# Designing a minibinder against ribosomal protein uL23

The target is large ribosomal subunit protein uL23 from Gemmatimonadota.

Target sequence: MSSLYRTIVRPLITERTSAAYQDRGEYTFEVAPDATKLNIKEAVERLFGVKVTGVWTSIARGKARRVGQSIGRRPHTKKAIVKLRDGDTIAIFEG

Starting binder: GIEKFQRRLREAFEEAKKAGNKKEASRILKNGFKKELKLMKADVRRKGGNVQEAVQEFTNLFLKLLKDLMEIMEAKEAAQAANQ

Computed backbone of the complex, before any changes:
């Protein structure tokens, strides 16, 4: 229910991701590690009122030396790049 | 730094909670965000600050408020349905 919105952790706003937006209309987010492309698509569409036409994910694993306190957890970050339908924008990436 | 713009965004959040439905609520908050983002970037740029860092901080707040807003509106709808 509310877990869909937790799928999107935060927008990643750097010079590289701003160039991706300006050059290719691609928006980059940090997402929950267990998020599927379908979760991400739906979450972005519902949060921002846009239509998503593509989702790409990658996992940036944390360095292996920090897992001591968590049992069975995977302390890493997952990134998603989403492509929107022509004409749709997400204002947070306008520089 | 950007505290006055954050306050104004929180005010838009409070107004959005009064909306009659989830779609209208999100529209109010998103419109407030677009307005204050533009003003905040101009202010930070004029003061020689780090615009990219300020944008990241401000958008983190917006996303948190948007998620909170969606959860609040969905809880209201669920409560109303349970009383039917």

Every structure and outcome here is a computational prediction, and none comes from an experiment.

## 1. Lys41→Ser and Gln52→Lys

The starting binder is our first template, the best design so far. Its Lys41, in helix 2, grazes target Glu94 and Gly95. Its Gln52, in helix 3, rests on target Ile13 and Thr14 and hydrogen-bonds to the Ile13 backbone. Do these replacements weaken or strengthen the association?

They are predicted to weaken it greatly, and no reliable pose emerges. Losing the hydrogen bond may matter, but neither replacement can be singled out.

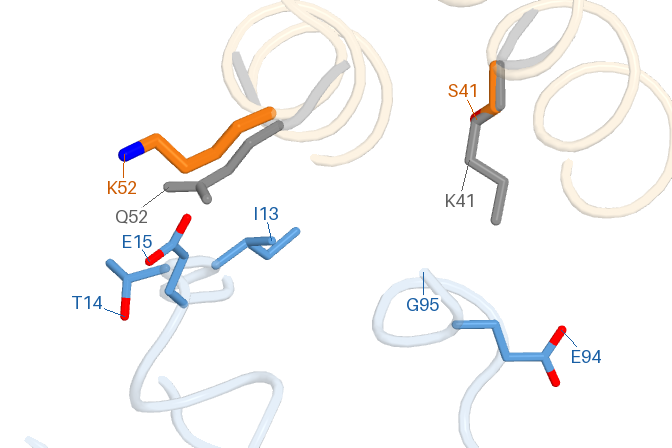
Lys41→Ser and Gln52→Lys overlaid on the template's pose near target Ile13, Thr14 and Glu94, with old side chains gray, new ones orange and target residues blue. Each close-up shows one of several predicted models, with close polar atoms joined by dashes; the text follows the consensus of the predictions, so the two can differ.

## 2. Gln56→Ile and Asn60→Ile

In helix 3, Gln56 hydrogen-bonds to the target backbone at Pro11 and Ile13, while Asn60 brushes target Arg10 and Pro11. What is the net effect of two isoleucines?

A predicted loss in binding, with the pose left uncertain. Isoleucine's side chain cannot form hydrogen bonds, which may be the cost.

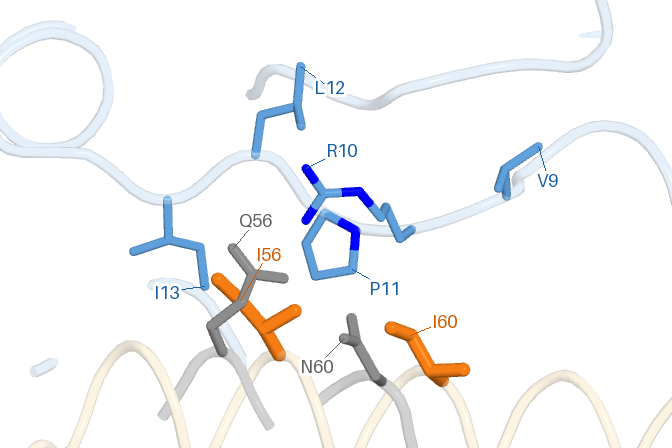
Gln56→Ile and Asn60→Ile beside target Arg10, Pro11 and Ile13.

## 3. Gln56→Val

How would you rate changing only Gln56, with its bonds to the target backbone, to valine?

Harmful, the prediction says, and again no dependable pose appears. This exposed backbone probably needs a polar partner such as glutamine's amide.

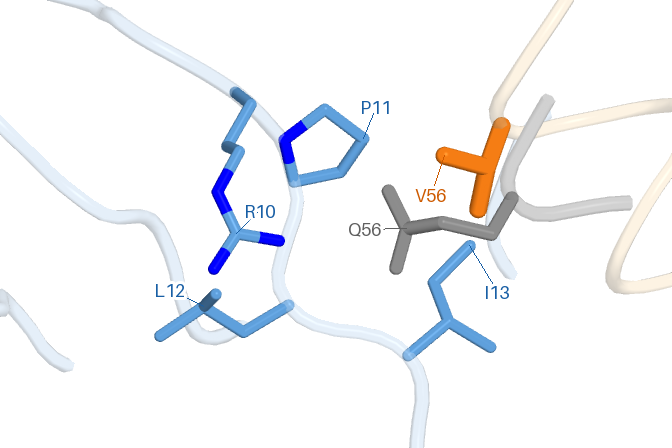
Gln56→Val beside target Pro11 and Ile13.

## 4. Phe33→Met

Phe33, in helix 2, lies against target Ile92. Does binding get worse or better with methionine?

Better, by prediction, and this becomes the template. Met33 meets target Ala91, while binder Gln52 and Gln56 gain packing against target Glu15 and Ile13, respectively. A flexible chain may let the binder settle better than a rigid ring does.

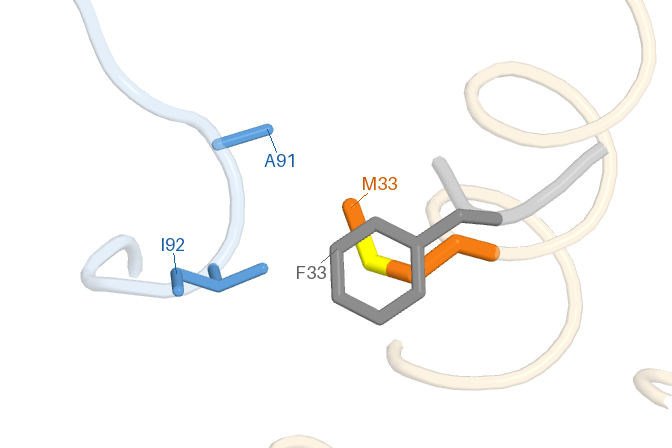
Phe33→Met near target Ala91 and Ile92.

## 5. Phe62→Gln

Phe62, in helix 3, leans on target Ile92. What does glutamine do to the interaction?

Nothing notable is predicted, so the template stays. Gln62 still touches Ile92, suggesting that the ring is dispensable. Other contacts come and go, including a new salt bridge from binder Lys34 to target Glu94.

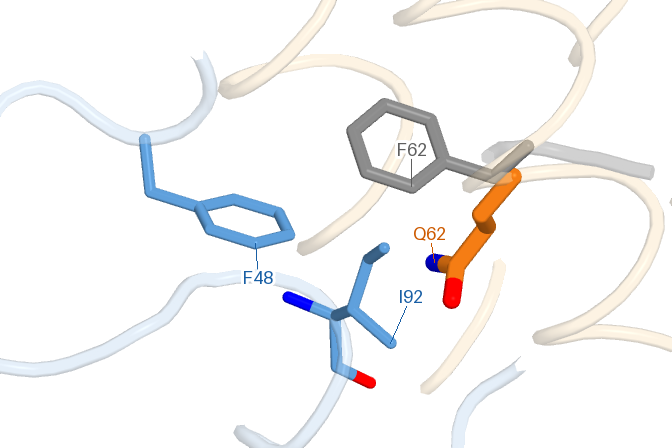
Phe62→Gln near target Phe48 and Ile92.

## 6. Lys64→Glu and Glu74→Asp

In helix 3, Lys64 has no steady partner. Glu74 packs against and hydrogen-bonds to target Tyr5, and pairs with target Arg46. Is the association weakened or strengthened?

Greatly strengthened in the model, and both replacements enter the template. Glu64 forms a salt bridge with target Arg6, while Asp74 keeps Tyr5 but releases Arg46. Matching Arg6's charge is a plausible cause, though the two changes are not separated.

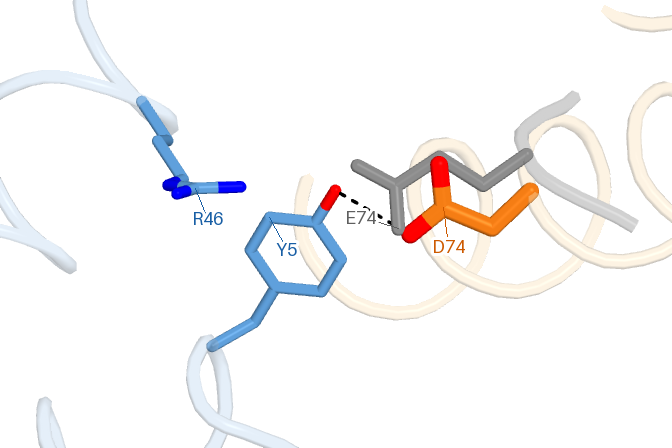
Glu74→Asp near target Tyr5 and Arg46.

## 7. Glu64→Asp and Glu71→Arg

Both helix 3 glutamates form salt bridges with target Arg6. Glu71 also hydrogen-bonds to target Ser3 and touches Tyr5. What is the net effect of replacing both?

A large predicted loss. Asp64 has no lasting contact, and Arg71 holds only Tyr5. Shortening one acid and reversing the other's charge removes both bridges, the likely reason.

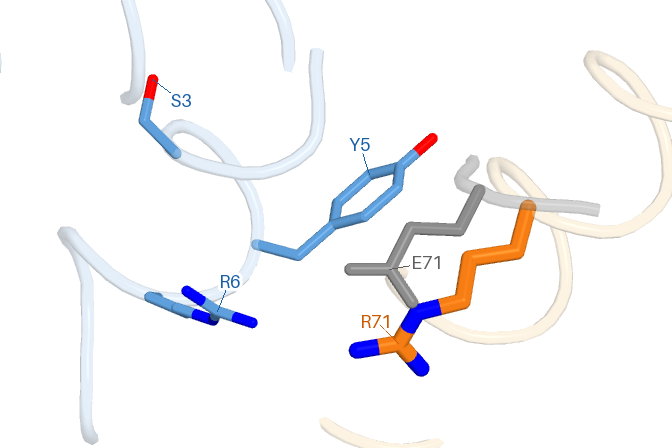
Glu71→Arg near target Ser3, Tyr5 and Arg6.

## 8. Met70→Ile

Met70, in helix 3, sits against target Tyr5. How would you rate isoleucine here?

Very harmful, by prediction. Ile70 touches target Tyr5 and Leu47, but binder Glu64 and Asp68 lose their salt bridges to target Arg6. Branching may shift how the helix sits.

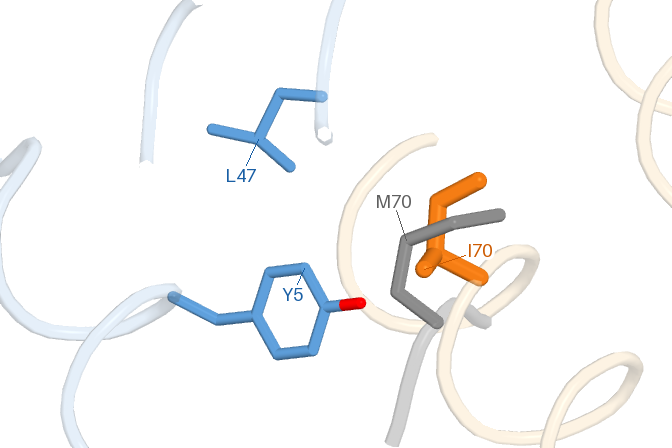
Met70→Ile near target Tyr5 and Leu47.

## 9. Asn60→Tyr and Leu66→Ile

Along helix 3, Asn60 skims target Arg10 and Pro11, and Leu66 nestles against target Leu47 and Phe48. Does binding get worse or better?

Much worse in the model. Tyr60 lies against Arg10, Ile66 loses Phe48, and binder Gln56 drops its bond to Pro11. Either replacement could be responsible.

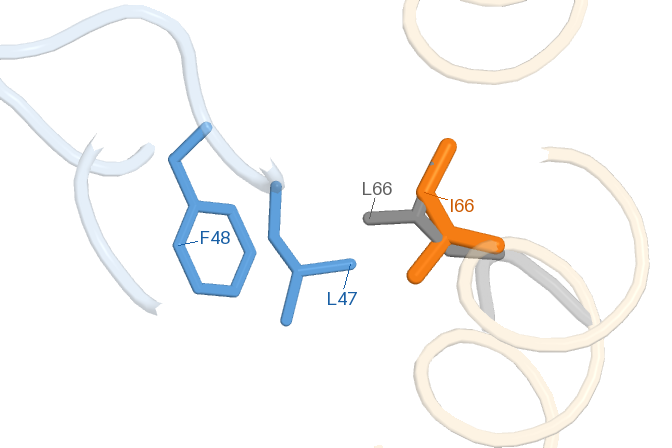
Leu66→Ile near target Leu47 and Phe48.

## 10. Asn60→Tyr

Now only Asn60, lightly touching target Arg10 and Pro11, changes. What does tyrosine do to the interaction?

The predicted interaction holds, and the template stays. Tyr60 again meets Arg10, to no clear benefit. The previous loss therefore points to Leu66→Ile, alone or in combination.

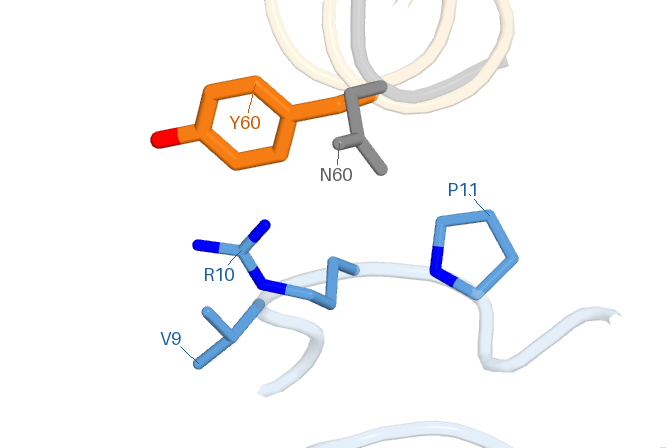
Asn60→Tyr near target Arg10 and Pro11.

## 11. Lys67→Leu

Lys67, in helix 3, contacts target Tyr5, Leu47 and the like-charged Arg6, and hydrogen-bonds to the target backbone at Ile8 and Val9. Does leucine weaken or strengthen the association?

It weakens it sharply in the prediction, leaving no trustworthy pose. Lysine's hydrogen bonds probably outweigh any repulsion from Arg6.

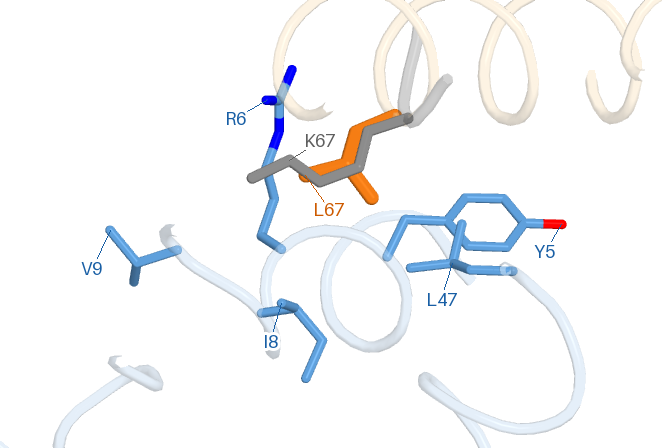
Lys67→Leu near target Tyr5, Arg6, Ile8 and Val9.

## 12. Met70→Leu and Asp74→Phe

Binder Met70 and Asp74 both touch target Tyr5, and Asp74 hydrogen-bonds to it. What is the net effect of this pair?

A large loss in predicted binding. Leu70 adds target Leu47, Phe74 leaves Tyr5 for target Met1, and binder Glu64 loses target Arg6. Branching at 70 and the missing hydrogen bond may both contribute.

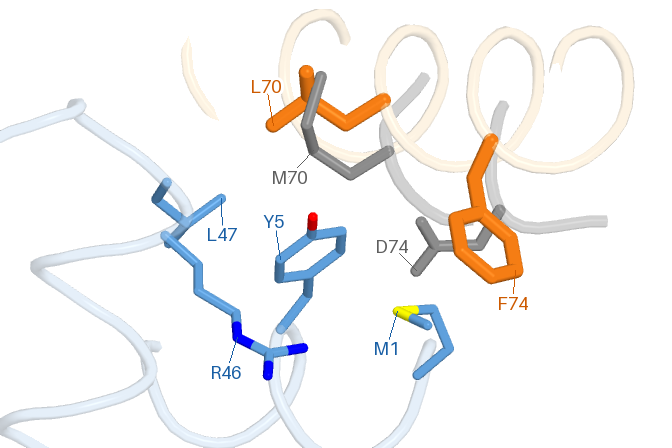
Met70→Leu and Asp74→Phe near target Met1, Tyr5 and Leu47.

## 13. Thr59→Ser

Thr59, in helix 3, touches target Ile13. How would you rate trimming it to serine?

Beneficial, by prediction, so Ser59 joins the template. It contacts target Ile92 instead, and binder Lys34 regains target Ala91. Removing a methyl group may ease a tight fit.

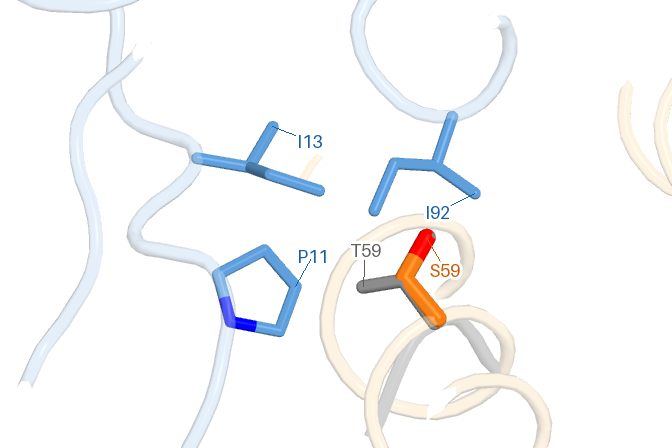
Thr59→Ser near target Pro11, Ile13 and Ile92.

## 14. Leu37→Lys

Leu37, in helix 2, only just reaches target Ala91 and Ile92. Is binding worse or better with lysine?

Neither, the model suggests, and Leu37 stays. Lys37 hydrogen-bonds to the target backbone at Ile92 and Glu94, but binder Lys41 loses its own bond to Glu94, so the changes may cancel.

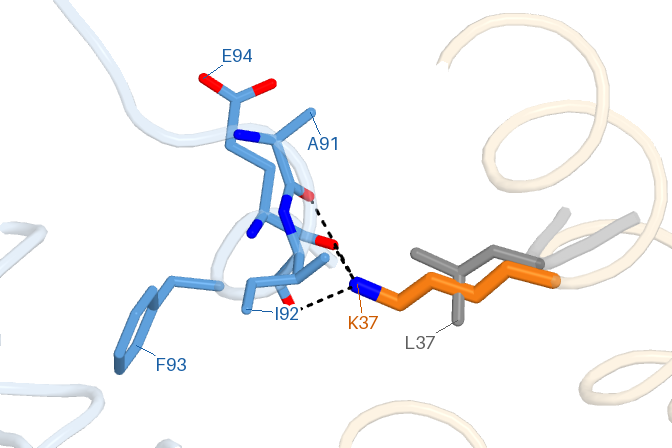
Leu37→Lys near target Ile92 and Glu94.

## 15. Gln52→Leu

In the current template, Gln52 rests on target Thr14 without its original hydrogen bond. What does leucine do to the interaction?

It tightens the predicted interaction and is kept. Leu52 lies against target Glu15, while binder Gln56 and Ser59 gain packing on target Ile13 and Pro11, respectively. With no bond left to sacrifice, a nonpolar chain may simply fit better.

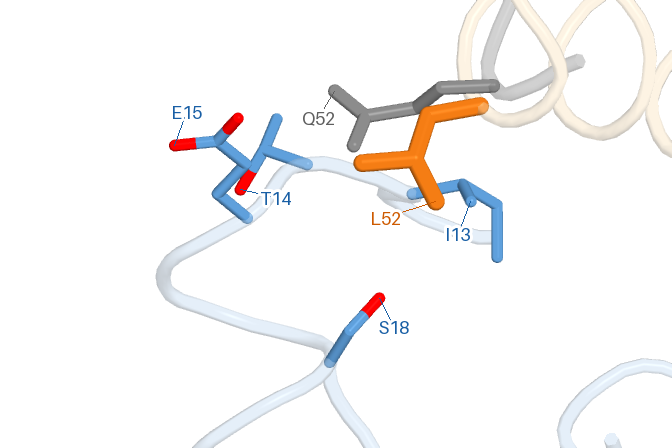
Gln52→Leu near target Ile13, Thr14 and Glu15.

## 16. Met70→Ile

Met70 still touches target Tyr5. On this newer template, does isoleucine weaken or strengthen the association?

Again the predicted association is much weaker. Ile70 adds target Leu47, but hydrogen bonds vanish between binder Lys67 and target Val9, and between binder Glu71 and target Ser3. Branching seems to disturb the neighbors.

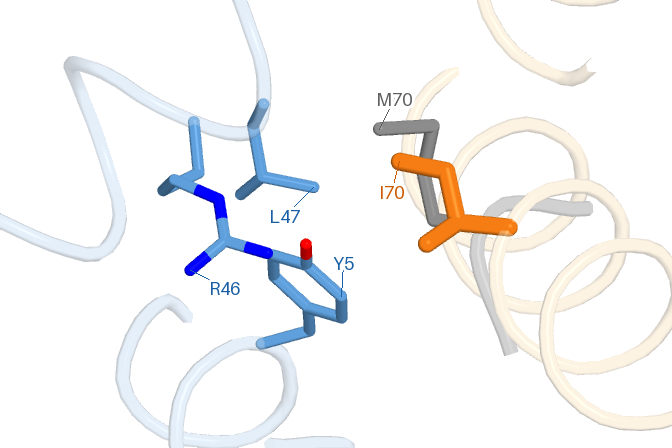
Met70→Ile near target Tyr5, Arg46 and Leu47.

## What this target wants

The best design carries Phe33→Met, Gln52→Leu, Thr59→Ser, Lys64→Glu and Glu74→Asp. It is predicted to bind far better than the start, with a confidently modelled interface.

Final binder: GIEKFQRRLREAFEEAKKAGNKKEASRILKNGMKKELKLMKADVRRKGGNVLEAVQEFSNLFLELLKDLMEIMDAKEAAQAANQ

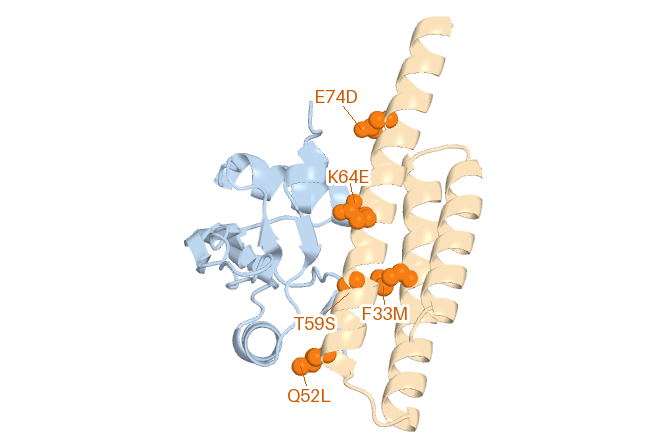
The final complex, with the target pale blue, the binder pale orange and side chains that differ from the start as orange spheres.

The predictions favor an interface carried by binder helix 3, with long polar side chains, Gln56 and Lys67, bonding to the target backbone. They favor the acids Glu64, Asp68 and Glu71 around target Arg6, unbranched Met70 and hydrogen-bonding Asp74 at target Tyr5, and nonpolar Leu63 and Leu66 against target Phe48. Flexible Met33, nonpolar Leu52 and small Ser59 each help, while binder positions 37, 60 and 62 tolerate the single replacements tried.

They disfavor aliphatic replacements at binder positions 56 and 67, branching at 70, stripping acidic partners from target Arg6, and probably isoleucine at binder position 66.